The target is a bacterial lasso peptide biosynthesis chaperone of the PqqD family.

Target sequence: MTRKLAIYQASNVVAVKDQVSSDLEGESVILHLKSGTYYGLNDVGASIWNLIQEPKKVSELREAILEEYEVEPEQCEREILELLQQLAAKELIEVKNEAVV

Starting minibinder sequence: SRYRGLDLFLFIEAVARELAEQGLEPSDEEIEALYEEFLESDLYEELLAEYEDDLSSPRWIVEGPADGNPEVVAEILEAFANQ

This is the structural model for those sequences.
Amino acid sequence: MTRKLAIYQASNVVAVKDQVSSDLEGESVILHLKSGTYYGLNDVGASIWNLIQEPKKVSELREAILEEYEVEPEQCEREILELLQQLAAKELIEVKNEAVV
Amino acid sequence: SRYRGLDLFLFIEAVARELAEQGLEPSDEEIEALYEEFLESDLYEELLAEYEDDLSSPRWIVEGPADGNPEVVAEILEAFANQ
């Protein structure tokens, strides 16, 4: 039974390096080099993908999307987390949660 | 709905099918011209219908078929990398 990765507003996410992607007219396609599988992202997904080419907090993604798109904030948060869960499951992102050391 | 068809994704699907039949390696400029022709083609409409559930869903991500040619996909992505 596969456990979902815990992703929170304070989590940091970043795209893996082992991929190639391209953006055309605000949509993206990502090729995962290790698996050879490719994925399409619509305009909102592509915006998120472009932002996480460098490490970002989930809360930063939420603010950026709410600033750019006219979407309901609570649904936006749910859909961002759902997308990030999908990207993590496909090994397209790394997620770092703050740990107590 | 069909306005959000993920046109580059569908184009890559089309090229994978076409190249399996023809064995061609187009230049970047030829890839771009094929893309514009693709958007007006019967094949584009066929692929839209094939992906209808995925494209009409509120999901933000669609997975391509596992039997794609990753080298061809990479060439297409590189052709559009600076667009």

All structures and binding effects here were computed; none were measured.

## Round 1

Bottom line on Ile61 to Asn with Leu77 to Thr: far poorer predicted binding than the starting design, which remained the parent. Ile61 had nestled among target Tyr39, Leu41, Leu83 and Lys90, and Leu77 against target Val20, Ser22 and Val29. The variant could not be placed reliably, plausibly because polar side chains suited neither largely hydrophobic patch.

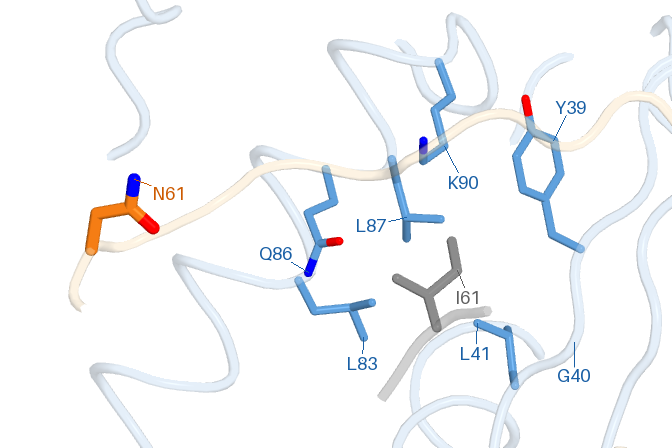
Ile61 to Asn, overlaid on the parent's pose near target Tyr39, Leu41, Leu83 and Lys90, with the old side chain gray, the new one orange and target residues blue. Each close-up shows one of several predicted models, with close polar atoms joined by dashes; only those that persist from model to model count as bonds in the text.

## Round 2

With Ile12 to Arg and Glu63 to Arg, predicted engagement was severely impaired. In the parent, Ile12 lay against target Tyr38, and Glu63 formed a salt bridge with target Lys90. No trustworthy pose emerged. Arginine at 63 would face a like charge, though losing the hydrophobic Ile12 could also have been responsible.

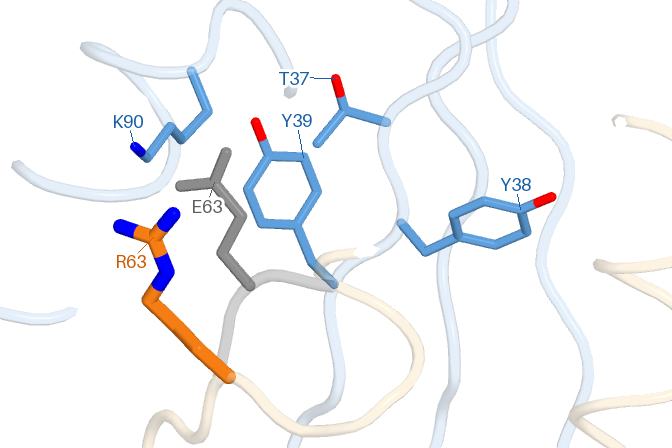
Glu63 to Arg, beside target Thr37, Tyr39 and Lys90.

## Round 3

Against the parent, Glu63 to Asp plus Leu77 to Phe was predicted to bind far worse, and its placement was uncertain. Both edits kept the chemical class but changed the size. The shorter aspartate may have fallen short of target Lys90, or the ring may have crowded target Val20 and Val29.

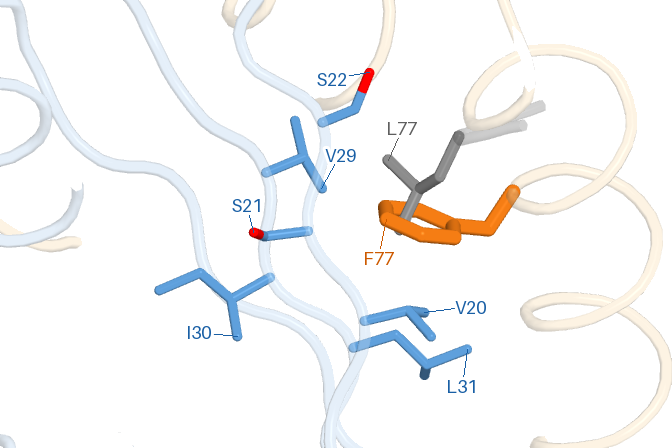
Leu77 to Phe, beside target Val20, Ser22 and Val29.

## Round 4

The variant with Leu6 to Ser, Phe80 to Ser and Gln83 to Val bound far worse in the prediction, with no dependable pose. Leu6 had made a backbone hydrogen bond to target Glu27, Phe80 had covered target Leu24, and Gln83 had lacked a lasting partner. Removing two large hydrophobic side chains may have weakened the interface or the binder's own fold.

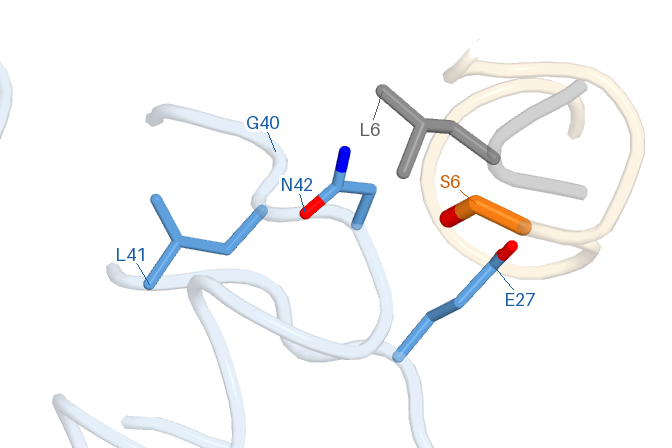
Leu6 to Ser, overlaid on the parent's pose near target Glu27, Gly40 and Asn42.

## Round 5

The upshot of Arg59 to Tyr with Trp60 to Gly: greatly improved predicted binding, making this the new parent. Trp60 had made a backbone bond with target Asn42 and reached a broad patch including target Val44, Ile48, Ile80 and Leu83, whereas glycine only grazed target Gly40, Leu41 and Asn42. Arg59 had merely brushed Asn42, but Tyr59 settled against target Val44 and Glu79.

Binder Pro58 also met target Asp43, and the backbones of binder Leu8 and Phe9 bonded to target Glu27. Glycine's flexibility may have let the loop sit better while tyrosine covered part of the vacated surface, but the two effects were not separated.

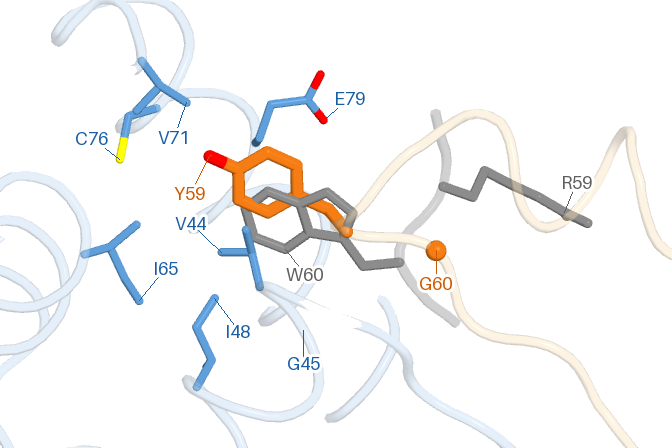
Trp60 to Gly and Arg59 to Tyr, with target Val44, Gly45, Ile48 and Glu79.

## Round 6

Once the binder took on Pro58 to Thr, Ile61 to Thr and Ala74 to Leu, its modelled engagement fell sharply. Position 58 lost its backbone bonds with target Val44 and Gly45. Thr61 kept target Leu41 and hydrogen-bonded to target Gln86, but gave up target Tyr39, Leu83 and Lys90. The fuller contact of Leu74 with target Val20 and Leu31 apparently could not compensate.

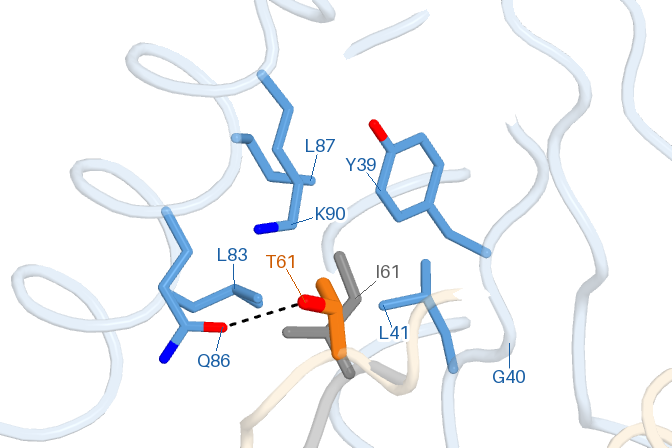
Ile61 to Thr, among target Tyr39, Leu41, Leu83 and Gln86.

## Round 7

Next to the parent, Tyr59 to Phe, Ala74 to Lys and Ala81 to Glu gave about equivalent predicted binding and were not kept. Phe59 retained target Val44 and Glu79 and added target Ile48, suggesting that the ring mattered more than the hydroxyl. Lys74 and Glu81 leaned more fully on target Leu31 and Ser22, respectively, without net benefit.

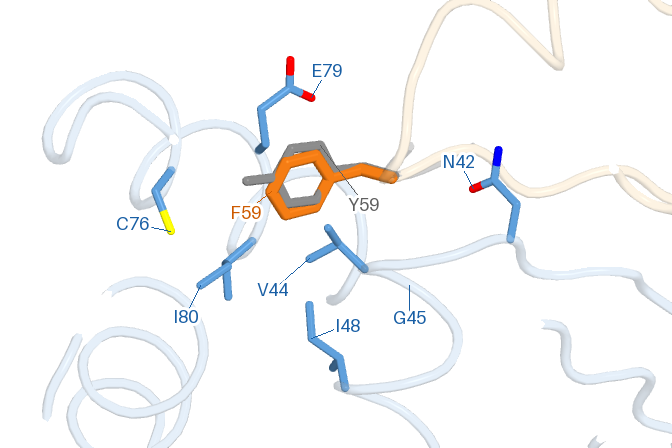
Tyr59 to Phe, with target Val44, Ile48 and Glu79.

## Round 8

The Asp7 to Ile, Val62 to Lys variant was predicted to bind worse. Position 7 lost its backbone bond to target Glu27. Lys62 kept the strand's backbone pairing with target Gly40 but not valine's snug fit there. Binder Leu6 also left Gly40, and binder Phe80 left target Leu24, so the cost may have been spread out.

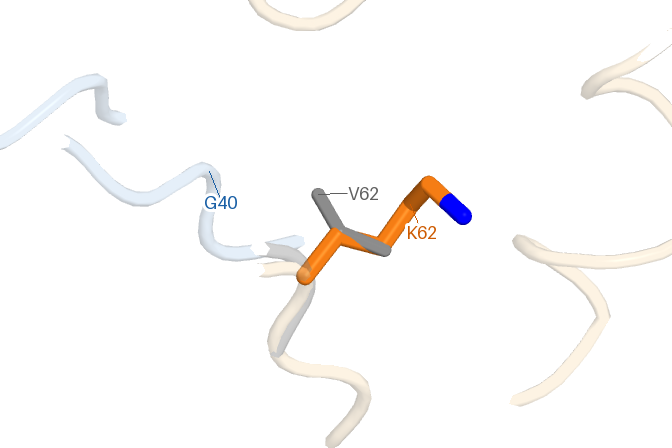
Val62 to Lys, opposite target Gly40.

## Round 9

Bottom line on Gly60 to Tyr, Gly64 to Glu and Ala81 to Thr: much poorer computed binding. Each new residue found a partner: Tyr60 met target Asn42, Glu64 lay on target Tyr38, and Thr81 bonded to the backbone of target Ser21. However, binder Ile61 lost target Leu83, and binder Phe9 lost its bond to target Glu27. Renewed bulk at 60 may have shifted the fit.

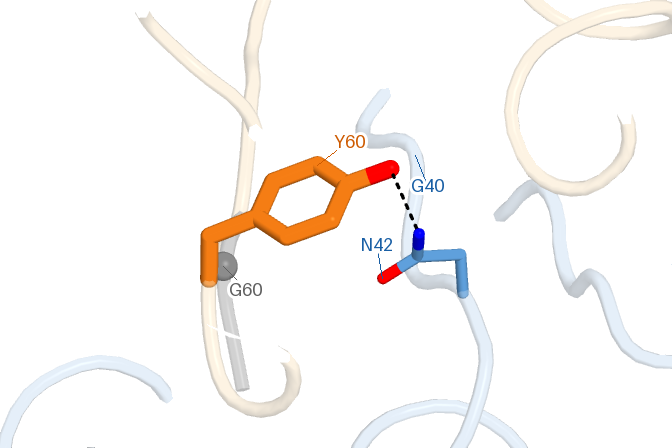
Gly60 to Tyr, next to target Gly40 and Asn42.

## Round 10

With Tyr3 to Leu and Gly64 to Asp, engagement was predicted to be impaired. Asp64 added a hydrogen bond and side-chain contact with target Tyr38, but position 3 let go of target Asp43. The backbone bonds from binder residues 7–9 to target Glu27 also disappeared, and new contacts from binder Gly5 and Leu6 seemed a poor exchange.

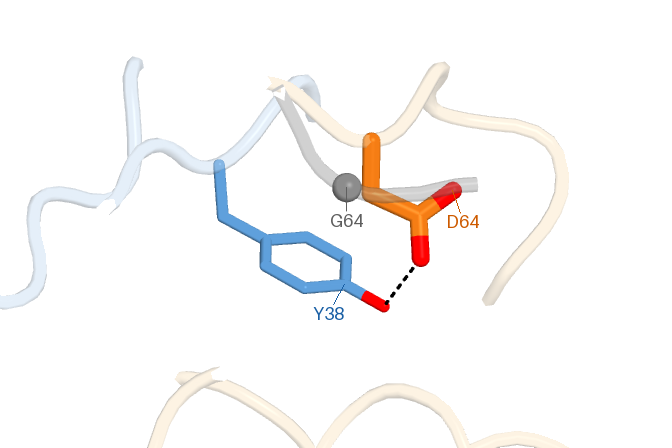
Gly64 to Asp, against target Tyr38.

## Round 11

Compared with the parent, Phe9 to Asp plus Ile61 to Glu was computed to bind far worse, and no convincing complex formed. Phe9 had covered target Tyr38, Tyr39 and Gly40, while Ile61 had occupied the patch around target Leu41 and Leu83. Burying carboxylates in their place would probably have cost too much in lost hydration.

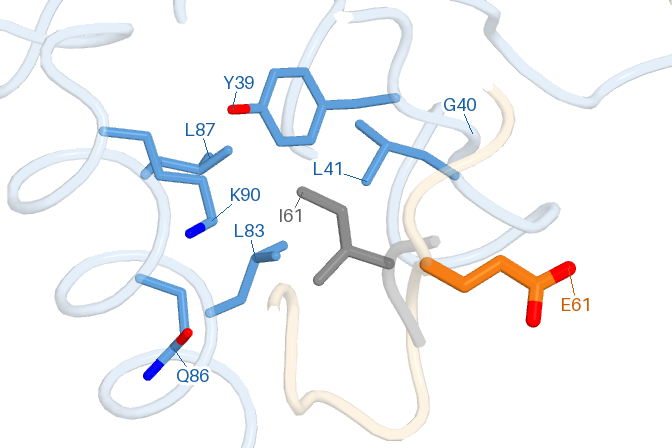
Ile61 to Glu, among target Tyr39, Leu41, Leu83 and Lys90.

## Round 12

The variant carrying Gly5 to Ala and Gly60 to Trp bound far worse in the model. Ala5 engaged target Glu27 and Ser28, but binder Asp7 and Leu8 lost their bonds to Glu27. Trp60 lay along target Gly40, Leu41 and Asn42 without regaining its original hydrophobic patch. As in round 9, filling glycine positions appeared to unsettle other contacts.

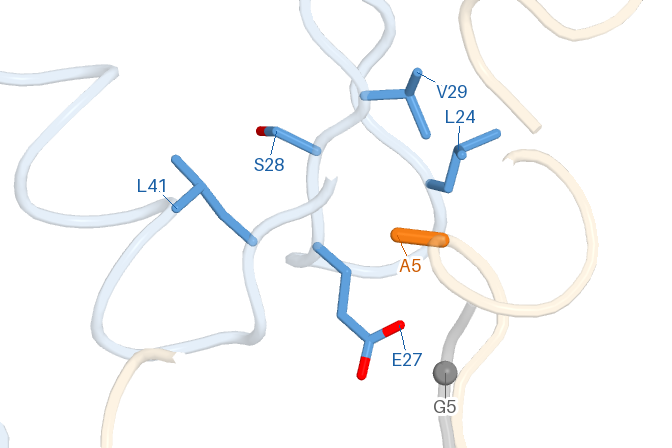
Gly5 to Ala, with the parent overlaid on the new pose, near target Leu24, Glu27 and Ser28.

## Round 13

The verdict on Glu13 to Tyr with Tyr59 to Ile: far poorer predicted binding. Position 13 only skimmed target Tyr38 before and after. Ile59 actually reached further than tyrosine, adding target Ile48, Ile80 and Leu83, so the local contacts did not explain the drop. Binder Asp7 and Leu8 again lost their bonds to target Glu27, which may have contributed.

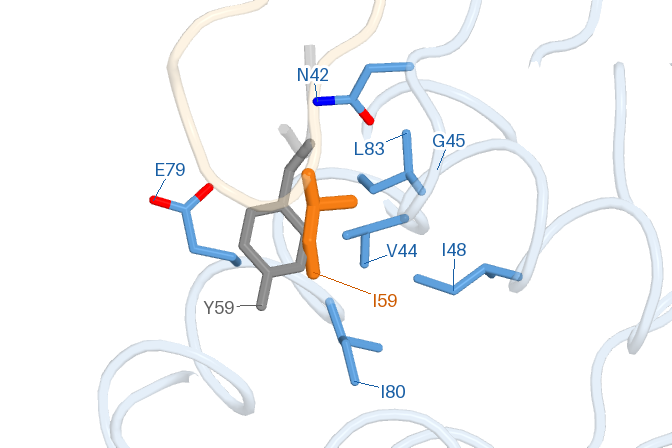
Tyr59 to Ile, with target Val44, Ile48, Glu79, Ile80 and Leu83.

## Round 14

When the binder took on Leu8 to Tyr, Val62 to Gln and Leu77 to His, expected engagement was badly impaired and the pose became unreliable. Both leucines had rested on target Val29, and Val62 on target Gly40. Larger, more polar replacements probably fitted these close aliphatic contacts poorly.

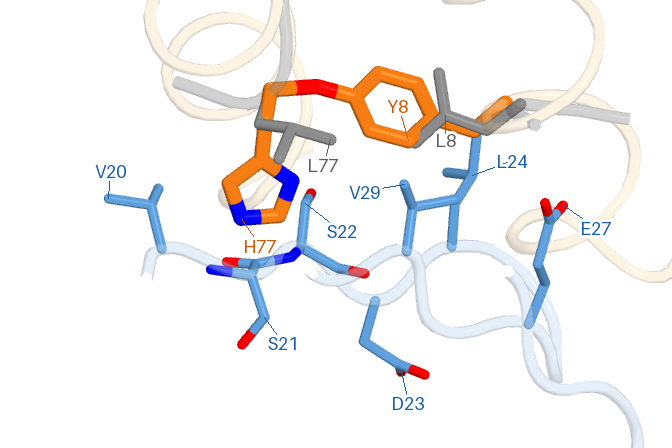
Leu77 to His and Leu8 to Tyr, overlaid on the parent's pose near target Val20, Ser22, Glu27 and Val29.

## Round 15

Set against the parent, Gly64 to Lys plus Pro70 to Glu was predicted to bind better, and both edits were carried forward. Lys64 kept the backbone pairing with target Tyr38 and laid its side chain against that residue, a plausible match between a long, positively tipped chain and an aromatic ring. Glu70 retained proline's contact with target Gly36 and added target Leu31. New backbone bonds joined binder Glu13, Gly60 and Ala66 to target Tyr38, Asn42 and Gly36, respectively.

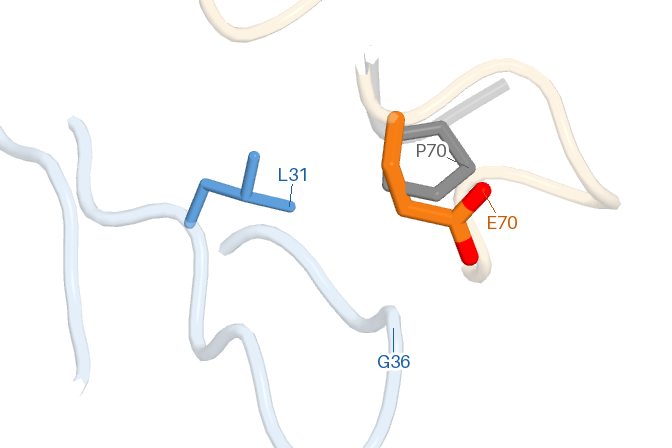
Pro70 to Glu, beside target Leu31 and Gly36.

## Round 16

The variant with Glu13 to Gln, Asp54 to Val and Ala79 to Val was modelled to bind better and became the parent. The contacts offered no explanation. Position 13 kept its backbone bond to target Tyr38, 54 still hardly reached target Asn42, and 79 still had no consistent target partner. Reduced negative charge or changes within the binder were possible causes.

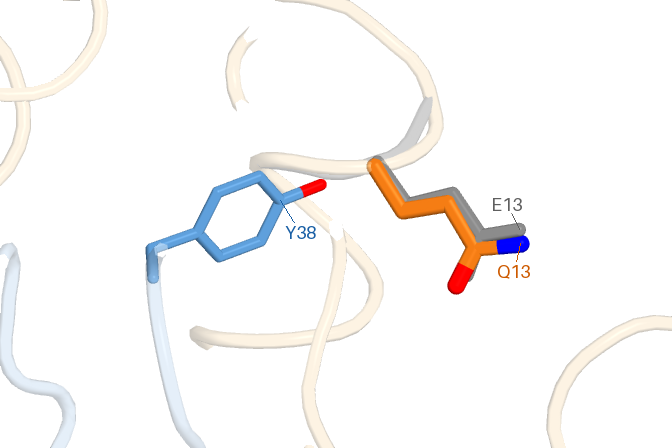
Glu13 to Gln, near target Tyr38.

## Round 17

Bottom line on Val15 to Ile with Lys64 to Gly: poorer predicted binding. Neither residue at 15 engaged the target consistently. Gly64 preserved the backbone pairing with target Tyr38 but had no side chain to offer it. Binder Ala66 also lost its bond with target Gly36, and binder Ile61 lost target Tyr39. That pointed toward the missing lysine, without excluding an internal effect of Ile15.

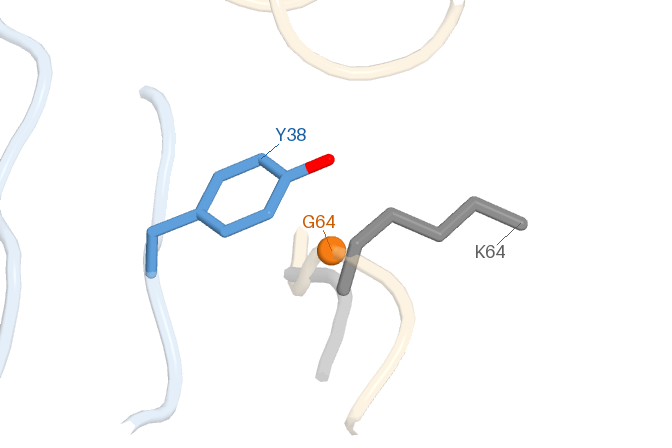
Lys64 to Gly, opposite target Tyr38.

## Round 18

With Arg4 to Gln and Leu55 to Pro, computed engagement was impaired. Arg4 had lain against target Asp43 and Leu55 against target Asn42, and neither replacement held on. Binder Ser57 and Gly60 each lost a backbone bond with Asn42 too. Proline may have distorted the helix leading into that loop, while glutamine removed a positive charge beside an acid.

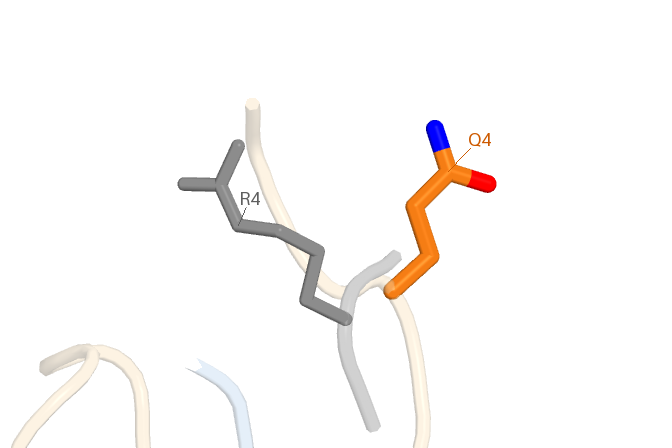
Arg4 to Gln, with the parent overlaid on the new pose and no target residue close enough to draw.

## Round 19

Relative to the parent, Tyr35 to Phe plus Lys64 to Ser was predicted to bind worse. Phe35 still met target Leu24, and Ser64 still contacted target Tyr38, even adding a hydrogen bond to its backbone. Yet binder Ile61 lost target Tyr39, as in round 17, and binder Phe80 lost Leu24. Lysine may have helped seat the strand in a way serine could not.

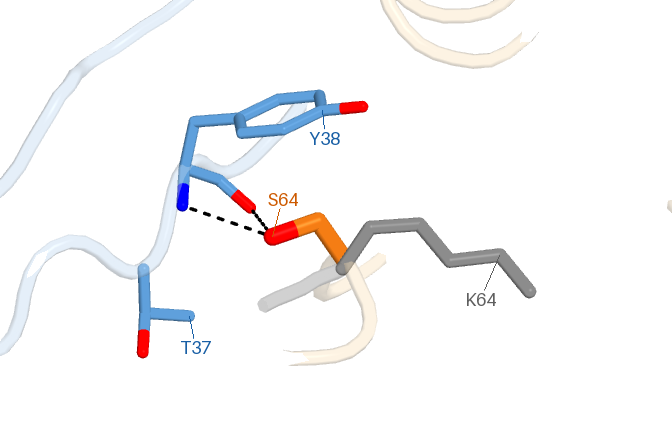
Lys64 to Ser, with target Thr37 and Tyr38.

## The resulting design

The best design came from round 16 and was predicted to bind far better than the start. It carried Glu13 to Gln, Asp54 to Val, Arg59 to Tyr, Trp60 to Gly, Gly64 to Lys, Pro70 to Glu and Ala79 to Val.

Final sequence: SRYRGLDLFLFIQAVARELAEQGLEPSDEEIEALYEEFLESDLYEELLAEYEDVLSSPYGIVEKPADGNEEVVAEILEVFANQ

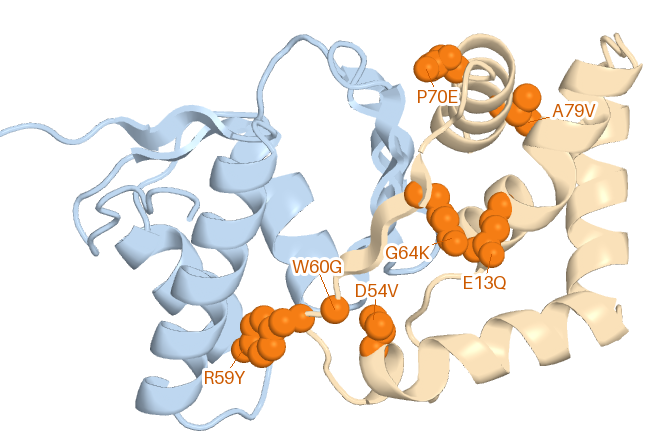
The final complex, with the target pale blue, the binder pale orange and side chains that differ from the start as orange spheres.

## What the target wanted

The predictions favored a binder strand and flanking loops pairing backbone to backbone with target Gly36, Tyr38, Gly40 and Asn42. Along that strand, they favored hydrophobic Ile61 against target Leu41 and Leu83, compact Val62 over target Gly40, acidic Glu63 reaching target Lys90, and long, basic Lys64 on target Tyr38. The preceding loop did best with Pro58, an aromatic ring at 59 and glycine at 60.

Around this core, the favored designs kept hydrophobic Phe9 and Ile12 on target Tyr38, Leu8 and Leu77 on target Val29, and Phe80 on target Leu24, with the first helix's backbone bonded to target Glu27.

Because edits came in groups, each preference was an inference. The predictions argued against polar replacements at the hydrophobic anchors, bulk at 60, acidic or small residues at 64, and proline at 55. Extra contacts at an edited position were also not enough when established ones were lost, especially those with target Glu27.